Fitting a minibinder to a helical patch on VPS8

A tyrosine, with a broad ring to pack against and a hydroxyl for hydrogen bonding, sits midway along a largely hydrophobic helical patch on our target, vacuolar protein sorting-associated protein 8 homolog (VPS8) from Clupeocephala. Every structure and outcome here is predicted by computer, and no binding has been measured.

The target sequence, possibly a single domain: MVENSDFTPSQVLEFLCSPDDDSRHTERQQVLLELLQVGGVVQFDEGRLLGLAEKAEFYQICEFLYEQKHLYDKILDCYLRDPLRKEEIFNYIHNLLSMPGYSSEEKHCVWDKALLHIAELVTLDPAKSADLVAMHFPEEVRPIITRLQSLSVCVSLYLCLSFSLFRQ

The starting binder: MLEDFMKATDNVAEALKSGEADEKELRDLFKDLVKAYKDLVKEAGEDSKKDKKALKKALYNNLKNDKDAIEALEEVFKEFV

Predicted structure:
């Protein structure tokens, strides 16, 4: 049986990442993700794949590649840039900070990145933002509050923090 | 000032957790919170009408299932100008 009737890995990447049809964007990303999961990154040039995936806005492909490299702060960037999955960012941060399989340095890299975007996270979901701070970094409440520039964001976050801490 | 707001918020949250505050005590605590918020808005130079709406929404989101607390808050907001 001949395996070589199909395109090369490079040709497959260019076909799937083509900006040809926006209505097929989700389908093309899913096909590429499934190919990567079956064969891993060995079949594809990783650097070229990442460049094409970023250009195609295939944030799930980017996430898969960053996971292979243990670049967990960059995975957080993928959630922030992906309008379809942005709300999942809170589960990602919580799981990473809670699980023992990540180093202290990896956890702090992710948290430092989250703090750079804290106003956006609070705007997205102040209750989930408060839960993360209260559970993982309760001593950082005042630094975070003083860092926020919007009064409404500060108020939303502190209300959630106060009610969360006293409910337990 | 922000510190006054934070303390007033903590007082409300503590009272709700204990369950020992009656409706009049909760109204008084909410009045203190709203007053501290108004002072904070005035210090910041922001529009009190917009900020009243934002505070109201944030409080209701945090009081979802506590009907007695919501009722107490409604009475306080009737007085809030």
């Amino acid at each position: 049986m001949v395996e070589n009737s199909d395109f090369t890995p490079s040709q497959v990447l260019e076909f799937l990442c083509s900006p040809d049809d926006d209505s097929r964007h989700t389908e093309r990303q899913q096909v590429l993700l499934e190919l990567l999961q079956v064969g891993g990154v060995v079949q594809f040039d990783e650097g070229r794949l990442l460049g094409l995936a970023e250009k195609a806005e295939f944030y799930q492909i980017c996430e898969f590649l960053y996971e292979q490299k243990h670049l967990y702060d960059k995975i957080l960037d993928c959630y922030l840039r992906d309008p379809l999955r942005k709300e999942e960012i809170f589960n990602y941060i919580h799981n990473l900070l809670s699980m023992p399989g990540y180093s202290s340095e990896e956890k702090h890299c992710v948290w430092d990145k989250a703090l750079l975007h804290i106003a956006e996270l609070v705007t997205l979901d102040p209750a989930k933002s408060a839960d993360l701070v209260a559970m993982h970094f309760p001593e950082e409440v005042r630094p975070i509050i003083t860092r926020l520039q919007s009064l409404s964001v500060c108020v939303s976050l502190y209300l959630c923090l106060s009610f969360s801490l006293f409910r337990q | 000032m922000l510190e006054d707001f934070m303390k007033a918020t903590d007082n409300v949250a503590e009272a709700l957790k204990s369950g020992e505050a009656d409706e009049k005590e909760l109204r008084d605590l909410f009045k203190d919170l709203v007053k501290a918020y108004k002072d904070l808005v005035k210090e910041a130079g922001e529009d009190s009408k917009k900020d009243k709406k934002a505070l109201k929404k944030a409080l209701y989101n945090n009081l979802k299932n506590d009907k007695d607390a919501i009722e107490a808050l409604e009475e306080v907001f009737k007085e809030f100008v």

The binder has 81 residues, and every residue numbered above 100, including that tyrosine, Tyr158, belongs to the target. Each trial mutates the best design so far, called the reference, and only improvements carry forward.

Trial 1 is p.Phe5His/p.Ala13Lys/p.Tyr37Gln. In the binder's first helix, Phe5 touches Val155 and Leu159, and Ala13 meets Ser162, Phe163 and Phe166; Tyr37, in the second, rests on Val155. Under this variant, interaction is predicted to be strongly disfavoured. No reliable binding arrangement emerges, plausibly because polar groups are costly to bury against hydrophobic ones.

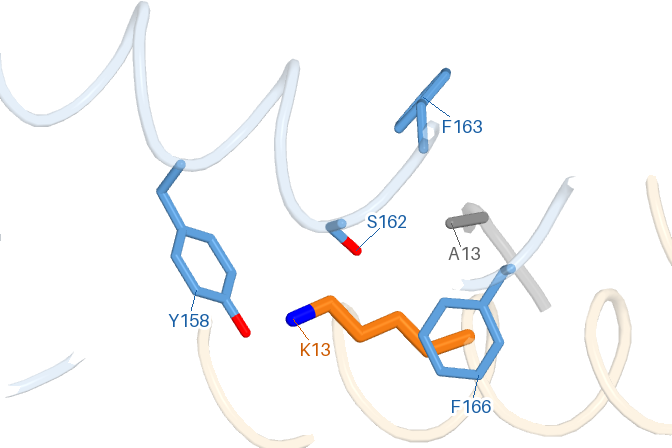
The p.Ala13Lys mutation is overlaid on the earlier pose, with the old side chain gray, the new one orange, and target Tyr158, Ser162, Phe163 and Phe166 blue. Only one of the repeated predictions is pictured each time, with dashes for its possible hydrogen bonds; the description keeps to bonds found in a majority of the models.

Trial 2, p.Asp51Met/p.Ala54Leu, alters the third helix, where Asp51 grazes Leu151 and Ala54 has no consistent partner. Carrying both mutations, the binder is expected to attach more firmly, and it becomes the reference. Met51 lies against Leu151 and Ser152, and Leu54 against Ser152 and Val155, although Leu59 leaves Leu159. Together, the larger nonpolar side chains probably cover this end of the patch better.

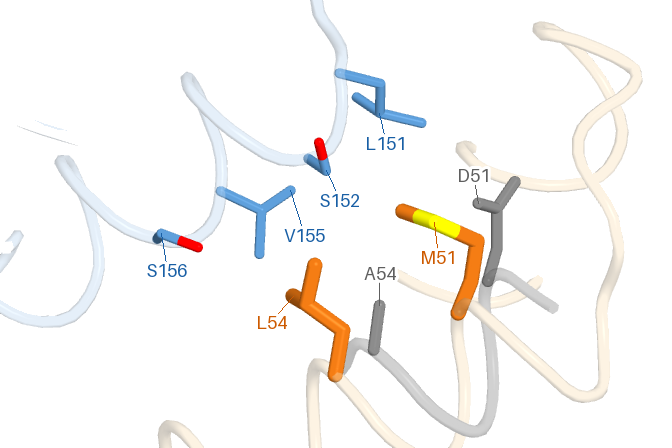
The p.Asp51Met/p.Ala54Leu pair appears with target Leu151, Ser152 and Val155.

Trial 3, p.Phe5Arg/p.Met51Phe, replaces the ring on Val155 and Leu159 and the methionine on Leu151 and Ser152. The modelled binder now binds far less readily and cannot be placed with confidence. A buried charge at position 5 or crowding at 51 could be responsible.

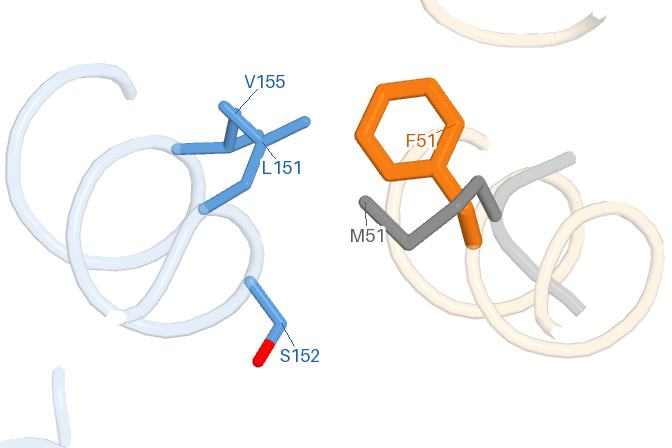
Overlaid on the earlier pose, p.Met51Phe is shown with target Leu151, Ser152 and Val155.

Trial 4 is p.Glu3Met/p.Tyr37Arg/p.Leu59His. In the reference, Glu3 forms a salt bridge with Arg142, Tyr37 touches Val155, and Leu59 touches Phe163. Predicted interaction is heavily disfavoured. The binder sits differently, with Met3 making no lasting contact, Arg37 brushing Tyr158 and His59 brushing Leu165. Making two packing residues more polar may undermine the original fit.

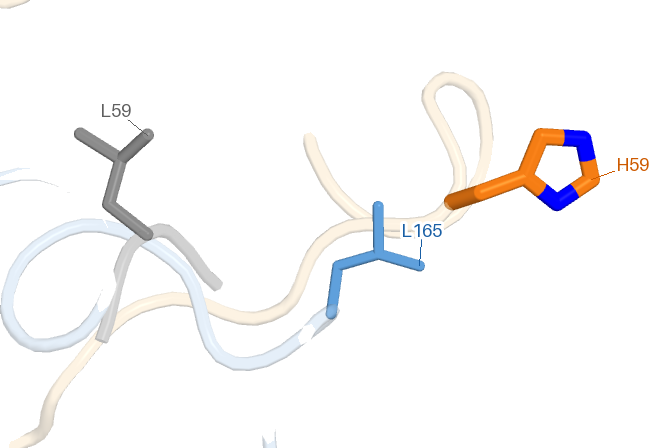
The p.Leu59His mutation appears with target Leu165, the old binder overlaid on the new pose.

Trial 5, p.Lys17Val, replaces a first-helix lysine that leans on Phe166 and hydrogen-bonds to its backbone. With valine, the binder is predicted to hold more firmly, making this the new reference. Val17 contacts Phe166 and Arg167, while Met6 loses Arg142 and Leu63 loses Phe163. A compact hydrophobic group seems to suit this spot better than a flexible, charged one, even without the hydrogen bond.

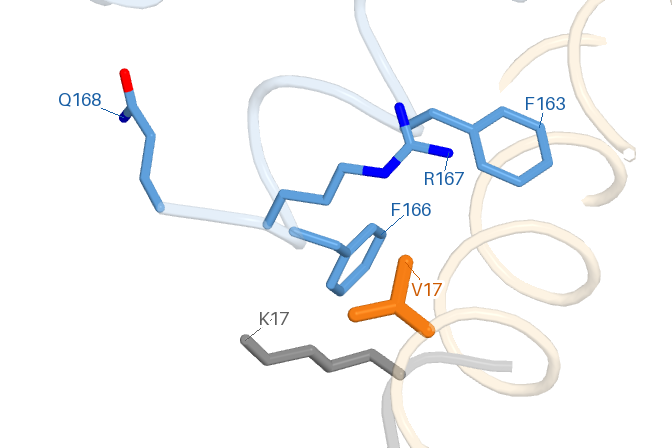
Target Phe163, Phe166 and Arg167 are drawn around p.Lys17Val.

Trial 6, p.Glu3Gln, removes the charge that pairs with Arg142. The binder is computed to bind about as before, so Glu3 stays. Gln3 hydrogen-bonds to the same arginine, suggesting that a neutral polar partner is enough.

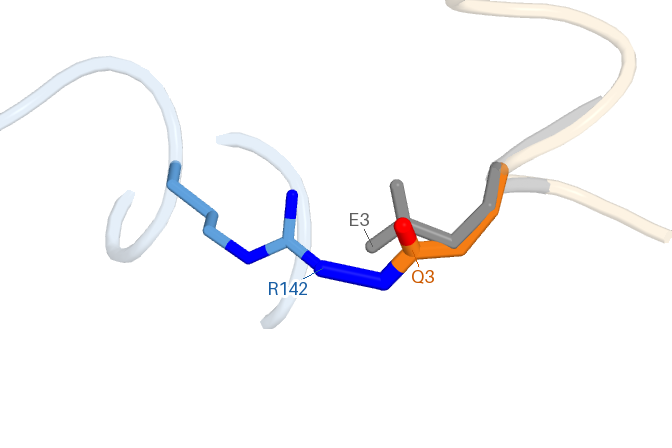
The p.Glu3Gln mutation is shown beside target Arg142.

Trial 7, p.Met6Gln/p.Thr9Arg, changes two first-helix neighbours of Tyr158; Met6 also touches Ile145, and Thr9 touches Leu159. Interaction is expected to be strongly disfavoured. The binder finds no convincing placement, perhaps because arginine overfills threonine's space while glutamine offers poorer hydrophobic cover.

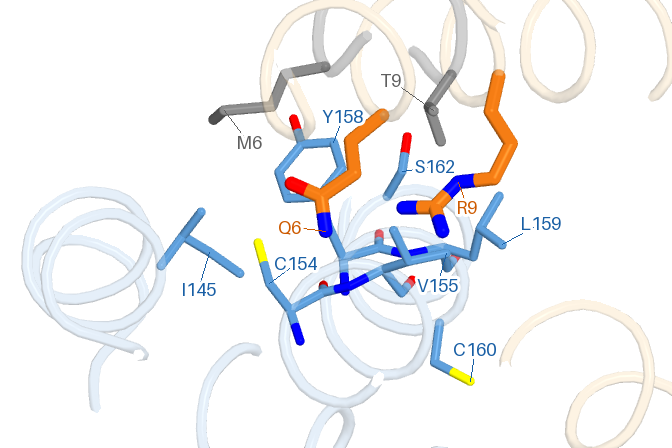
Overlaid on the earlier pose, p.Met6Gln/p.Thr9Arg appears with target Ile145, Tyr158 and Leu159.

Trial 8 is p.Ala58Glu/p.Asn62Gln/p.Ala72Ile. On the third helix, Ala58 just reaches Leu159 and Asn62 meets Cys160 and Phe163; Ala72, on the fourth, has no stable contact. The binder is predicted to attach about as firmly. Glu58 rests on Ser156 and Leu159, Gln62 keeps Phe163 and hydrogen-bonds to Arg167, and Ile72 remains uninvolved. The cost of drawing polar groups out of water may cancel these gains.

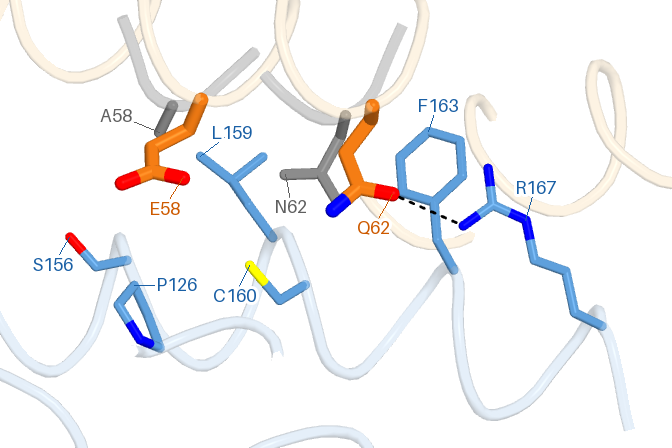
The p.Ala58Glu/p.Asn62Gln pair is drawn with target Ser156, Leu159, Phe163 and Arg167.

Trial 9, p.Tyr37Leu/p.Asn62Gln, replaces the tyrosine on Val155 and the asparagine on Cys160 and Phe163. Modelled binding is much as before. Leu37 keeps the Val155 contact, Gln62 again reaches Arg167, and Met51, Leu54 and Leu59 add packing without evident benefit. Position 37 apparently does not need an aromatic ring.

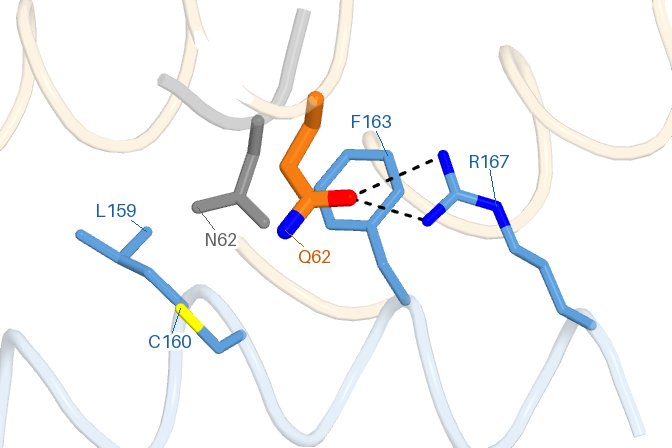
Target Cys160, Phe163 and Arg167 accompany p.Asn62Gln.

Trial 10 makes p.Asn62Gln alone, at the same contact with Cys160 and Phe163. Predicted interaction is essentially unaffected. Gln62 gives up Cys160 for hydrogen bonds to Arg167, one involving backbone, which looks like an even exchange.

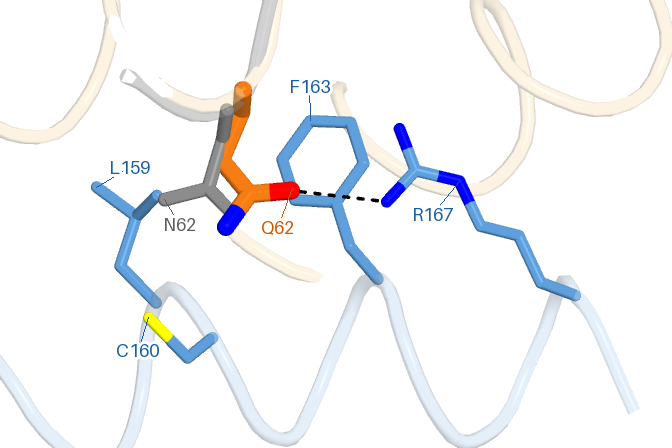
The p.Asn62Gln mutation appears among target Leu159, Cys160, Phe163 and Arg167.

Trial 11, p.Leu2Gln/p.Glu3Asn/p.Phe5Asn, changes the start of the first helix, where Leu2 meets Cys154, Glu3 pairs with Arg142, and Phe5 covers Val155 and Leu159. The binder is expected to attach far less firmly. No dependable complex is predicted, and since position 3 can spare its charge, the two lost hydrophobic groups are likelier causes.

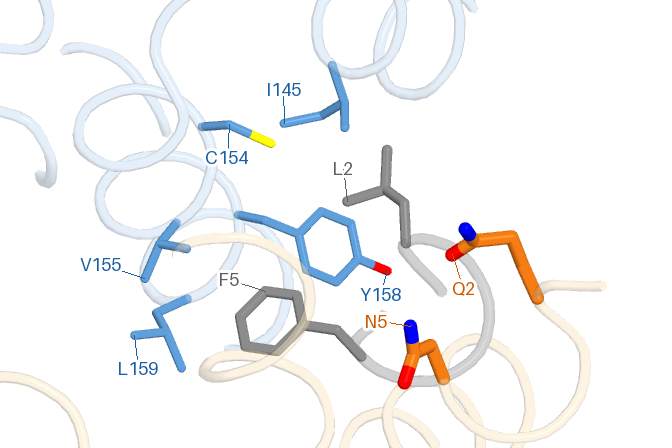
Overlaid on the earlier pose, p.Leu2Gln/p.Phe5Asn is shown with target Cys154, Val155 and Leu159.

Trial 12 is p.Glu46Val/p.Met51Gln/p.Leu55Phe. Loop residue Glu46 skims Leu151, Met51 covers Leu151 and Ser152, and Leu55 skims Leu159. The binder is predicted to bind about as readily. Val46 and Val41 now meet Leu151 and Phe55 meets Leu159, but Gln51 keeps only Ser152 and Leu54 loses its packing. Gains and losses seem to balance.

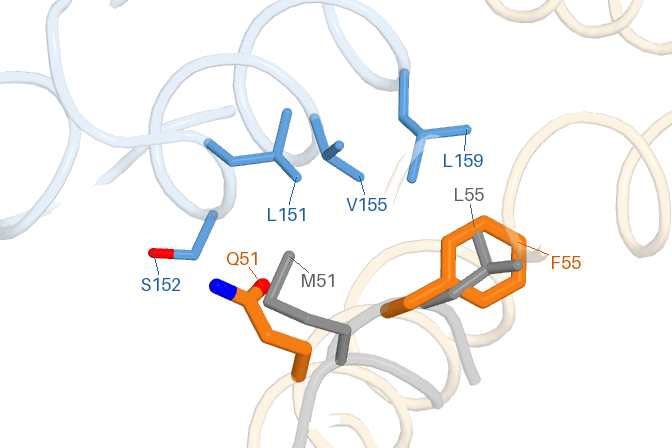
The p.Met51Gln/p.Leu55Phe pair appears with target Leu151, Ser152 and Leu159.

Trial 13, p.Tyr60Lys/p.Ala72Ile, changes third- and fourth-helix residues that lack regular target contacts. Computed interaction is about the same. Neither replacement engages the target, which probably explains the indifference.

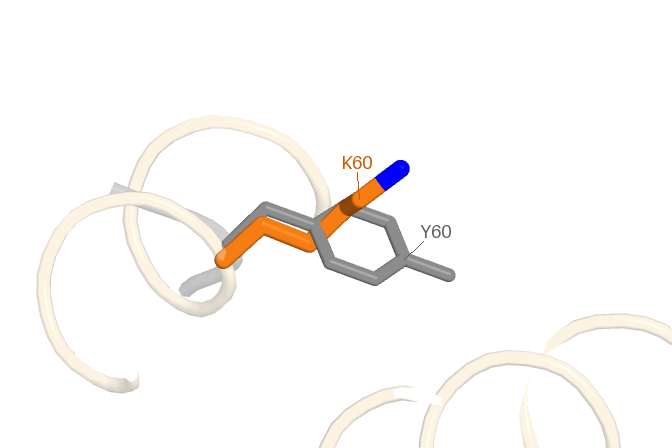
The p.Tyr60Lys mutation is shown with no target residue near enough to draw.

Trial 14, p.Ala13Ile/p.Glu46Ala, enlarges the alanine facing Ser162, Phe163 and Phe166 and trims the glutamate skimming Leu151. Carrying these, the binder is predicted to hold much less firmly. Both positions keep their partners, but the binder's Asp10 loses its hydrogen bond to Ser162 and its packing against Tyr158 and Phe166. Isoleucine may wedge the helices apart, though it is not tested alone.

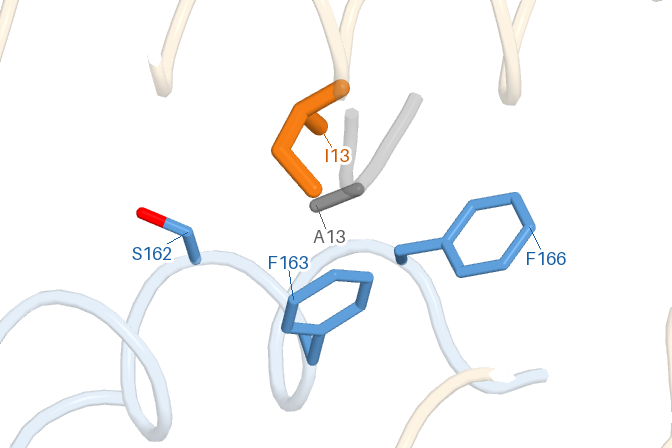
Target Ser162, Phe163 and Phe166 are drawn around p.Ala13Ile.

Trial 15 is p.Glu3Leu/p.Phe5Asn/p.Lys64Arg. Glu3 pairs with Arg142, Phe5 lies on Val155 and Leu159, and loop residue Lys64 sits near the similarly charged Arg167. The modelled binder now binds far less readily, with no trustworthy placement. Losing both the ring and the salt bridge, while keeping the repulsion, could account for that.

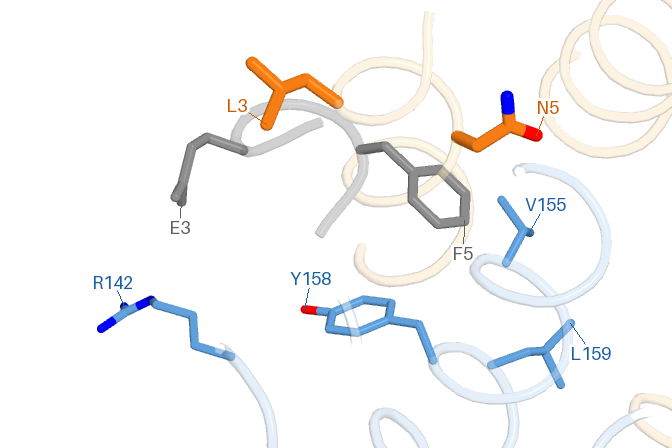
The p.Glu3Leu/p.Phe5Asn pair is shown with target Arg142, Val155 and Leu159.

Trial 16 is p.Asp10Glu/p.Leu54Phe. Asp10 hydrogen-bonds to Tyr158 and Ser162 and rests against Tyr158 and Phe166; Leu54 touches Ser152 and Val155. Interaction is predicted to be strongly disfavoured. Phe54 keeps the same partners, but Glu10 misses Ser162, Met6 leaves Ile145, and Asn62 leaves Cys160. Glutamate may be too long to bridge both hydroxyls, although extra bulk at 54 could also matter.

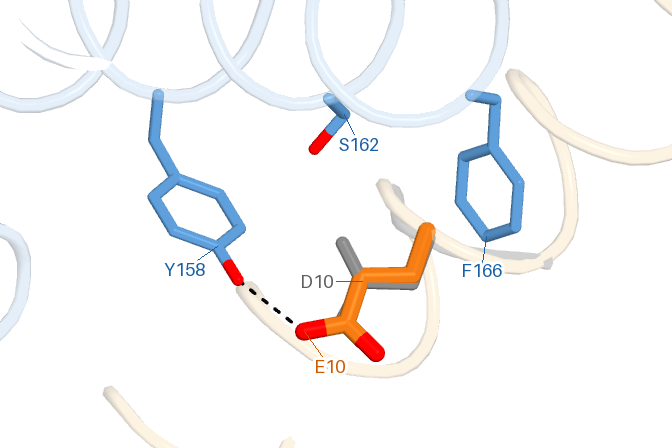
Target Tyr158, Ser162 and Phe166 accompany p.Asp10Glu.

Trial 17, p.Phe5Lys/p.Ala13Val/p.Tyr37Glu, replaces both rings on Val155 and the alanine beside Ser162, Phe163 and Phe166. The binder is expected to attach far less firmly. Its position becomes uncertain, probably reflecting charges against a nonpolar surface, crowding at 13, or both.

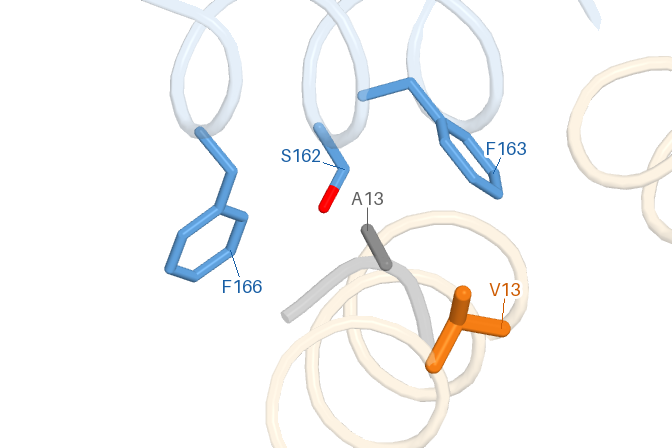
Overlaid on the earlier pose, p.Ala13Val appears with target Ser162, Phe163 and Phe166.

Trial 18 is p.Ala58Leu/p.Asn62Gln/p.Leu63Ile. Ala58 grazes Leu159, Asn62 meets Cys160 and Phe163, and Leu63 has no persistent contact. The binder is predicted to bind more readily and becomes the reference. Leu58 reaches Pro126, Ser156 and Leu159, Gln62 bonds to Arg167, and Ile63 stays unengaged; elsewhere, Met6 regains Arg142 and Leu54 leaves Val155. Since Gln62 alone changes little, hydrophobic filling by Leu58 is a plausible explanation, but no variant isolates it.

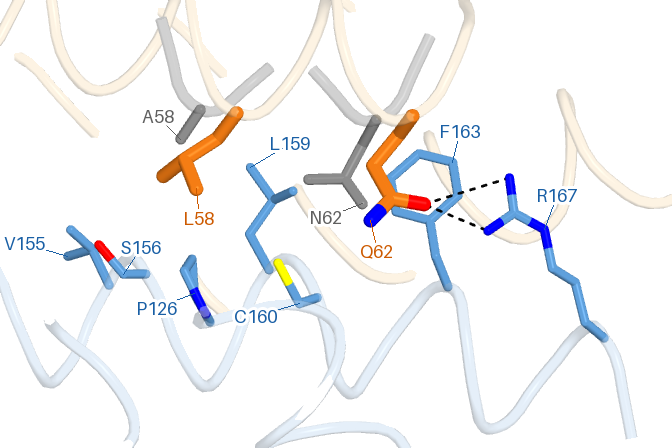
The p.Ala58Leu/p.Asn62Gln pair is drawn with target Pro126, Ser156, Leu159, Phe163 and Arg167.

That design is the best overall. It carries p.Lys17Val/p.Asp51Met/p.Ala54Leu/p.Ala58Leu/p.Asn62Gln/p.Leu63Ile and is predicted to bind far better than the start, through a confidently modelled interface.

The final sequence: MLEDFMKATDNVAEALVSGEADEKELRDLFKDLVKAYKDLVKEAGEDSKKMKKLLKKLLYNQIKNDKDAIEALEEVFKEFV

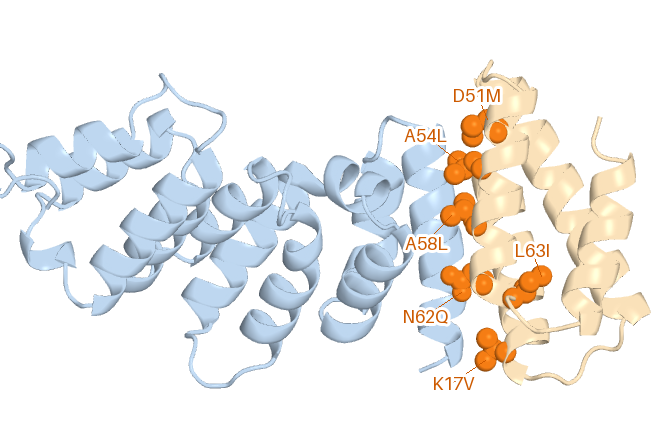
The final complex shows the target in pale blue and the binder in pale orange, with side chains that differ from the start as orange spheres.

The predictions favour a first helix that keeps hydrophobic Leu2, Phe5 and Met6 against the target's Cys154, Val155 and Tyr158, compact Thr9 and Ala13 where the helices meet, and short Asp10 bridging Tyr158 and Ser162. These preferences are inferred from combined mutations. Around that core, they favour valine at 17 beside Phe166 and, as a group, larger aliphatic side chains at 51, 54 and 58 along the stretch from Leu151 to Leu159. They tolerate glutamate or glutamine at 3, tyrosine or leucine at 37, and either amide at 62. They argue against polar or charged replacements at 5, 6 and 37, added bulk at 9, 10 and 13, and assuming that an extra hydrogen bond will improve the design.